The binder covers a mostly helical surface of the small subunit of a phage terminase from Planctomycetota, in a sequence that may represent just one domain of the protein. Aromatic and aliphatic side chains lie among charged ones on this surface, and a 63-residue minibinder meets it with two helices and an N-terminal loop. All structures here are computed, and every statement about binding rests on calculation rather than experiment.

Target sequence: MAEVEITTKNDAMAILKAANEDAPRERLIFYADCFCEYAEATENIERNGVIVANPRTGAPMQNPYLTVRERAMAKLKPMMRRINGDALWAKIDVLTD

Starting binder: RRYSLAELAFIFRQMAESLADELADAIEGDDGDDDDIAITRRMISILLGPSSRLDEKVRRRAA

In the starting model, the binder's loop runs alongside the target's I6 and T8. Its first helix lies against the target's F35, Y38 and M73, and its second crosses M80 and W89. Salt bridges reach several target residues, including E43, K77, R81 and D93. Each variant is compared with the baseline, the best design up to that point. Edits always refer to binder residues.

R53->G leaves predicted affinity essentially unchanged. The arginine, in the second helix, rests on the target's W89 and forms a salt bridge with D93, whereas glycine keeps no lasting contact. These interactions apparently add little, perhaps because an exposed ion pair competes with water. The edit is not kept.

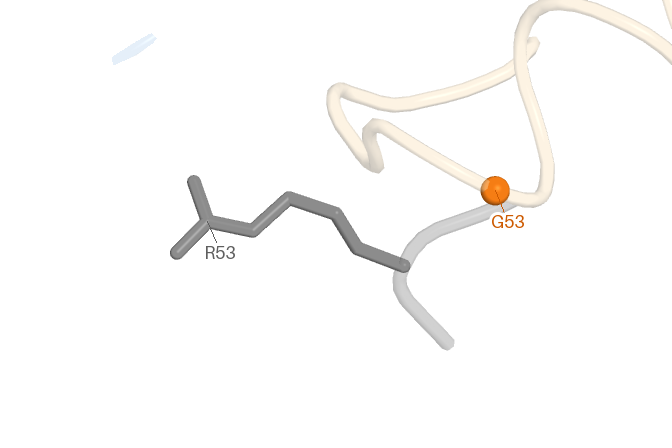
R53->G, with the old binder laid onto the new pose and no target residue near enough to draw; close-ups show old side chains in gray, new ones in orange and target residues in blue. In every panel, a dashed line is a polar contact in that particular model; the description keeps to bonds found in a majority of the models.

A63->N ranks level with the baseline. Neither alanine nor asparagine engages the target from this C-terminal position. Elsewhere, the binder's L5 and R61 lose contacts with the target's V4, and the binder's R53 leaves W89, with no evident cost. The starting design remains the baseline.

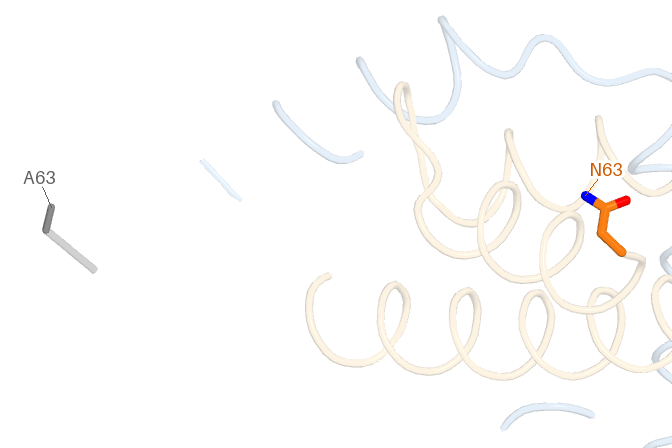
A63->N, with the old binder laid onto the new pose and no target residue close enough to appear.

For Y3->F + I46->V + A62->S, the predicted effect is neutral. In the loop, phenylalanine keeps the backbone hydrogen bond to the target's I6 and the packing against T8 and A39, but lacks the hydroxyl to bond with E43. In the second helix, valine preserves isoleucine's contacts with the target's I83, G85 and W89, while serine gives up only a glancing contact with the target's M1. These conservative edits seem tolerated as a group, but are not carried forward.

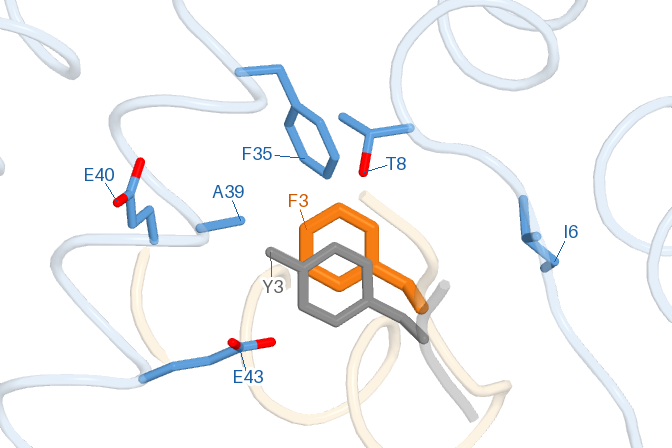
Y3->F among the target's I6, T8, F35, A39, E40 and E43.

I46->K is expected to reduce affinity. The isoleucine sits against the target's I83 and G85, and with lysine the model finds no reliable placement for the binder. Since valine was accommodated in the preceding variant, a reasonable inference is that this site suits a compact nonpolar group and offers little compensation for shielding a charge from water. Isoleucine stays.

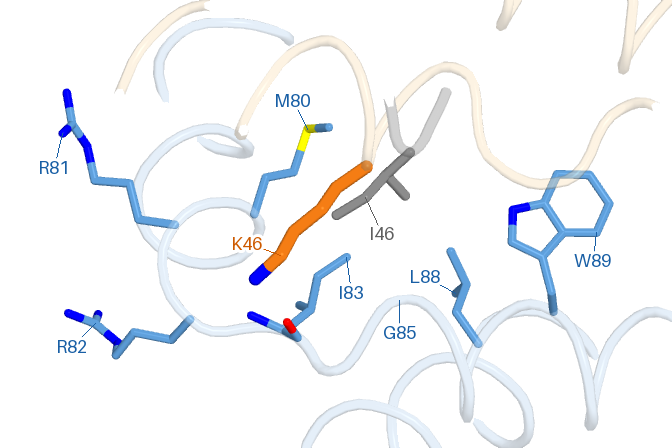
I46->K, laid onto the earlier design's pose beside the target's M80, R81, I83, G85 and W89.

R1->D + L5->H + F12->L ranks far lower. In the baseline, R1 pairs with the target's E43, L5 touches T96, and F12 fits against F35 and I92. The variant has no trustworthy pose, so its contacts cannot be read. It reverses a charge near a glutamate, makes a nonpolar side chain polar and shrinks an aromatic one, and any of these could contribute. All are discarded.

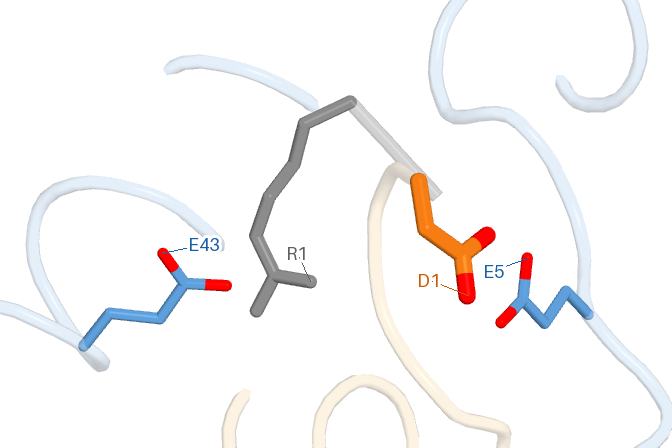
R1->D, laid onto the earlier design's pose near the target's E5 and E43.

With R53->A, the binder is about as likely to bind as before, by the model. Like glycine, alanine gives up the contacts with the target's W89 and D93. Agreement between a helix-favoring residue and a flexible one strengthens the inference that the arginine side chain is dispensable. The baseline is unchanged.

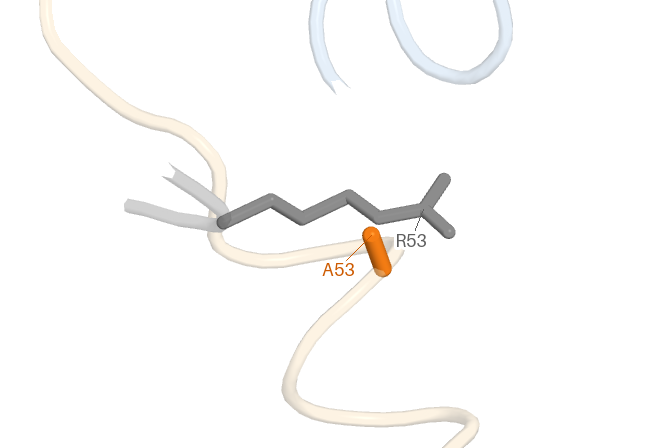
R53->A, with the old binder laid onto the new pose and no target residue within drawing range.

Y3->F + G49->Y + P50->T is expected to enhance affinity greatly. In the second helix, G49 only grazes the target's W89, whereas tyrosine packs against it. P50 also lies on W89, and the threonine replacing it lightly brushes L88, W89 and I92. In the loop, F3 retains tyrosine's packing but not its hydrogen bond to the target's E43. Elsewhere, the binder's K57 settles against W89 and its S18 bonds to Y38, while its R53 loses the salt bridge to D93.

Covering a tryptophan with another aromatic ring is chemically favorable, and removing glycine and proline may steady the helix. Y3->F also appeared in a neutral variant, which points tentatively toward the helix edits, but none is tested alone. All three enter the new baseline.

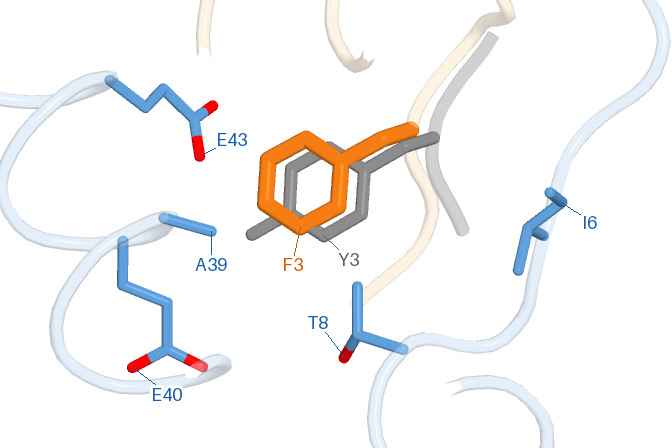
Y3->F beside the target's I6, T8, A39, E40 and E43.

The predicted effect of L5->Y + I11->V + E22->N is negative. In the baseline, these first-helix positions span a long stretch of the target: L5 touches V4 and T96, I11 lies against F35, Y38 and A39, and E22 pairs with K77. The variant adopts another pose in which none of the new residues holds a stable contact. Added bulk at position 5 or the missing charge at 22 might be involved, but the edits cannot be separated, and the set is dropped.

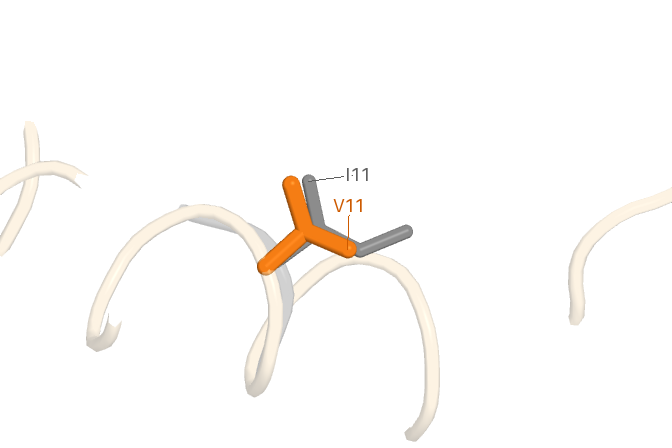
I11->V, with the old binder laid onto the new pose and no target residue near enough to show.

L5->F + F12->M + L47->R makes the binder much less likely to bind, by the model. The original side chains make nonpolar contacts with the target, L5 at V4 and T96, F12 at F35 and I92, and L47 at M80. No dependable pose emerges for the variant. Placing arginine against methionine is a plausible liability, as is losing the ring at position 12, though neither is isolated. The baseline stands.

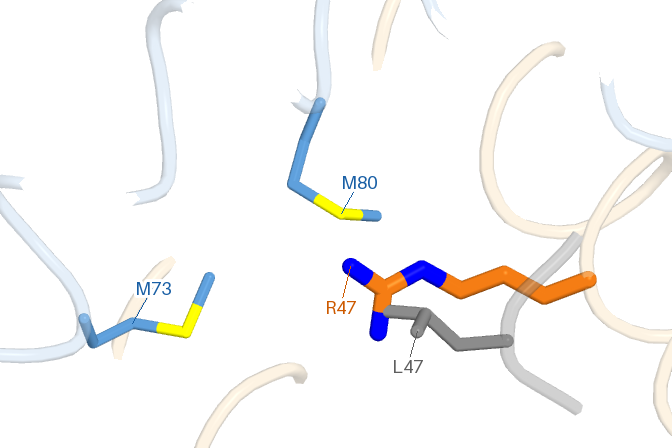
L47->R, laid onto the earlier design's pose next to the target's M73 and M80.

L19->E has a strongly negative predicted effect. The leucine, in the first helix, lies against the target's M73 and K77. Glutamate still touches both and even adds a salt bridge to K77, while the binder's S18 loses its hydrogen bond to Y38. The likely explanation is that a methionine and the hydrocarbon stem of a lysine are better covered by a nonpolar group, and that the new ion pair fails to repay the cost of stripping water from a carboxylate. Leucine is retained.

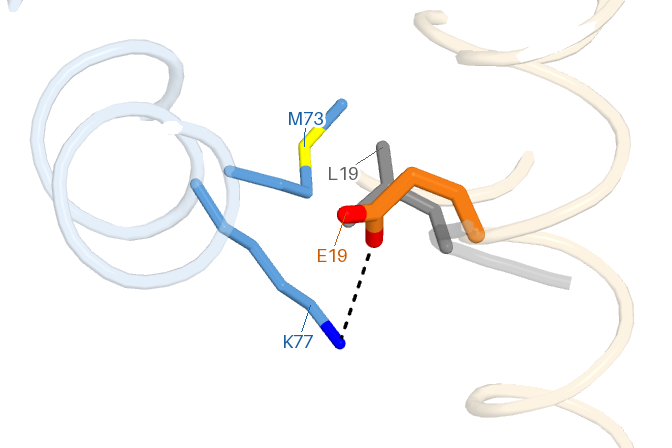
L19->E against the target's M73 and K77.

I11->V, now on its own, ranks higher. Valine keeps isoleucine's contacts with the target's F35, Y38 and A39 and adds T42, and the binder's L8 comes to rest on F35. The hydrogen bond from the binder's S18 to Y38 and a salt bridge from its K57 to D97 disappear. A slightly smaller side chain may let the first helix seat more snugly. The result also suggests that the earlier variant containing this edit suffered from its companions, or from the combination. V11 joins the baseline.

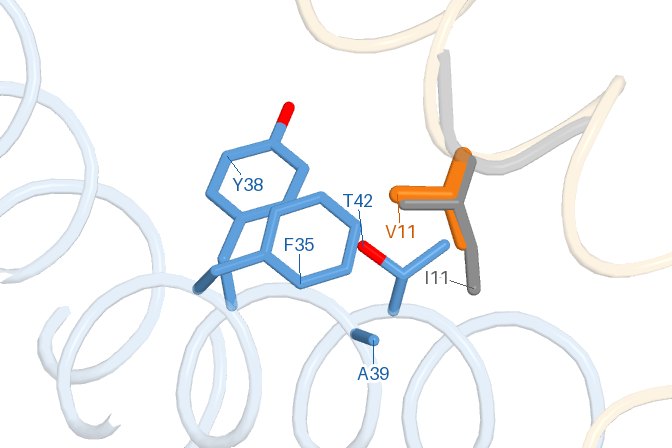
I11->V among the target's F35, Y38, A39 and T42.

Q14->T makes no appreciable difference to predicted affinity. Glutamine, in the first helix, hydrogen-bonds to the target's R69 and, through a backbone interaction, to Y38. Threonine simply leans on Y38. The polar bonds appear to be either minor or offset by that packing, and the baseline keeps glutamine.

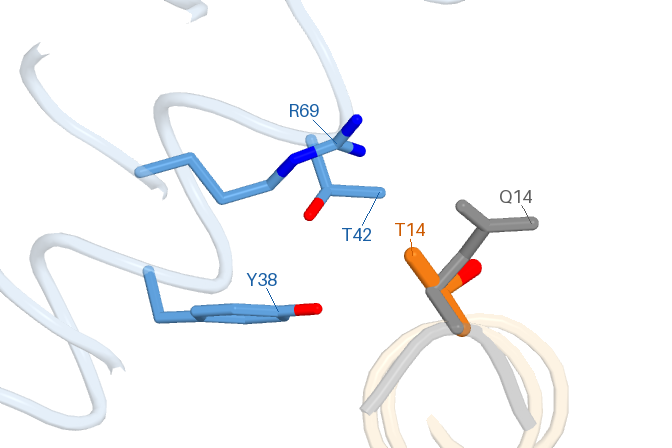
Q14->T near the target's Y38, T42 and R69.

R53->Y is expected to reduce affinity sharply. Arginine rests on the target's W89 in this baseline, whereas tyrosine packs against D93 and hydrogen-bonds to it. The binder's I46 and T50 gain contacts with W89, but its L54 loses both W89 and I92, and its F12 loses I92. Glycine and alanine were harmless here on the starting design, so the trouble is more probably the added ring than the missing arginine. A rigid, bulky group may disturb the nonpolar packing nearby. The edit is rejected.

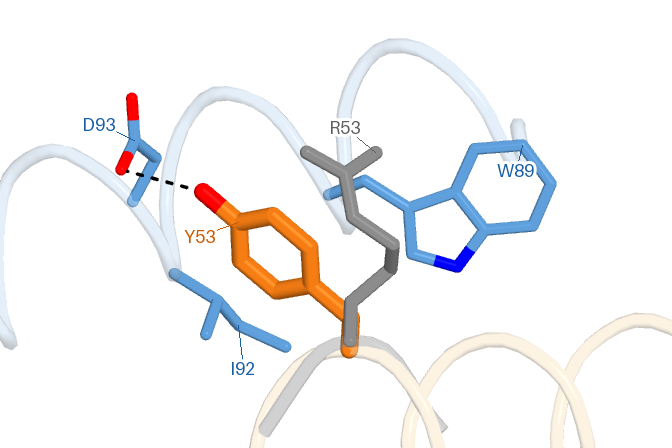
R53->Y beside the target's W89, I92 and D93.

The predicted effect of F10->L is positive. Both side chains reach from the first helix to the target's T42 and E46, so the contacts do not explain the gain. Leucine may fit this fairly polar patch more easily or support the helix better. L10 is carried into the baseline.

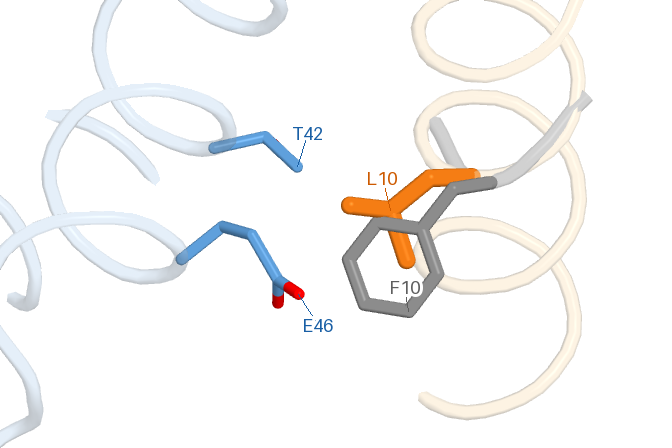
F10->L against the target's T42 and E46.

D36->Y ranks well below the baseline, and the drop is large. The aspartate, in the second helix, forms a salt bridge with the target's R81, and the tyrosine variant cannot be placed with confidence. Loss of the negative charge, the bulk of the ring, or both could be responsible. Aspartate stays.

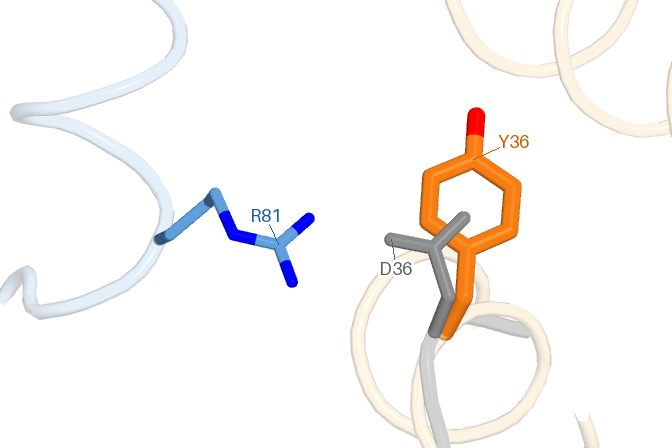
D36->Y, laid onto the earlier design's pose next to the target's R81.

D36->E leaves the ranking about where it was. Glutamate preserves the salt bridge with the target's R81 despite its extra methylene. Taken with the tyrosine result, this suggests that an acidic group matters here more than its exact reach. With nothing gained, the baseline keeps D36.

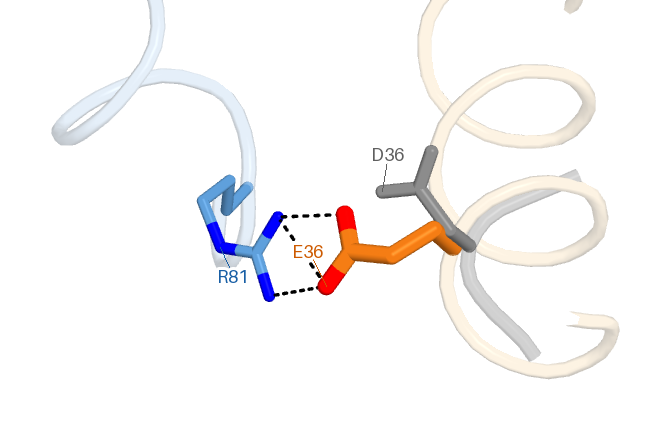
D36->E with the target's R81.

R1->Y + V11->F + Q14->N is far less likely to bind, by the model. In the baseline, R1 pairs with the target's E43 while sitting near the like-charged R47, V11 nestles among F35, Y38, A39 and T42, and Q14 lies on Y38 and R69. The variant yields no credible pose. Crowding by phenylalanine would fit the preference for valine over isoleucine at position 11, but the other edits may share the blame. None is kept.

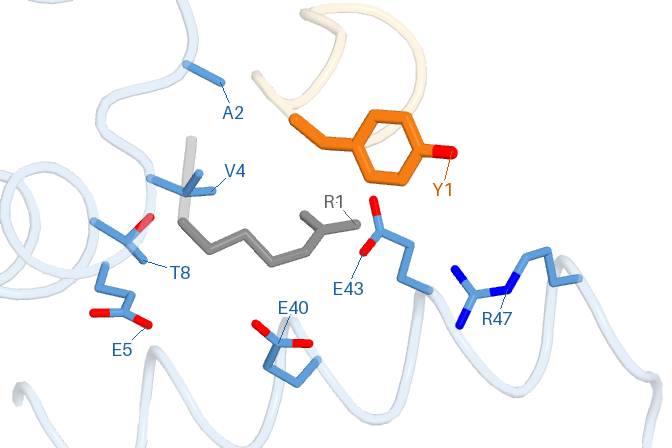
R1->Y, laid onto the earlier design's pose near the target's E5, T8, E40, E43 and R47.

The best design overall carries Y3->F + F10->L + I11->V + G49->Y + P50->T. It ranks far higher than the starting binder, and its interface is predicted with confidence.

Final binder: RRFSLAELALVFRQMAESLADELADAIEGDDGDDDDIAITRRMISILLYTSSRLDEKVRRRAA

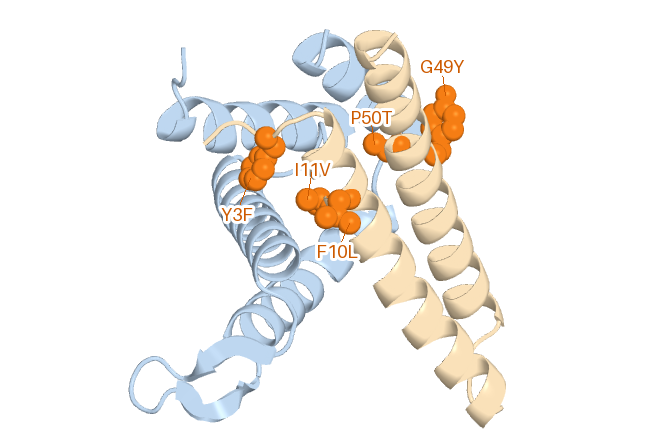
The final complex, with the target in pale blue, the binder in pale orange and the side chains that differ from the start as orange spheres.

For this target, the predictions favor continuous nonpolar cover from both helices. On the first, they favor a small branched side chain at binder position 11 against the target's F35, Y38, A39 and T42, leucine over phenylalanine at 10, and leucine at 19 over M73 and K77. The binder's F12 and M15 complete that face in the model, though neither is tested alone. On the second helix, the favored arrangement has a compact nonpolar residue at 46, the binder's M43 and L47 on the target's M80, and its Y49 and L54 around W89. The support for Y49 is shared with T50 and F3.

Charge is favored selectively. An acid at binder position 36, facing the target's R81, appears valuable, whereas the salt bridge from position 53 seems expendable and position 14 accepts threonine. The predictions argue against lysine at 46, glutamate at 19 and tyrosine at 36 or 53, and less directly against a large ring at 11 or arginine at 47. On this surface, a new salt bridge or hydrogen bond is not expected to make up for disturbed nonpolar packing.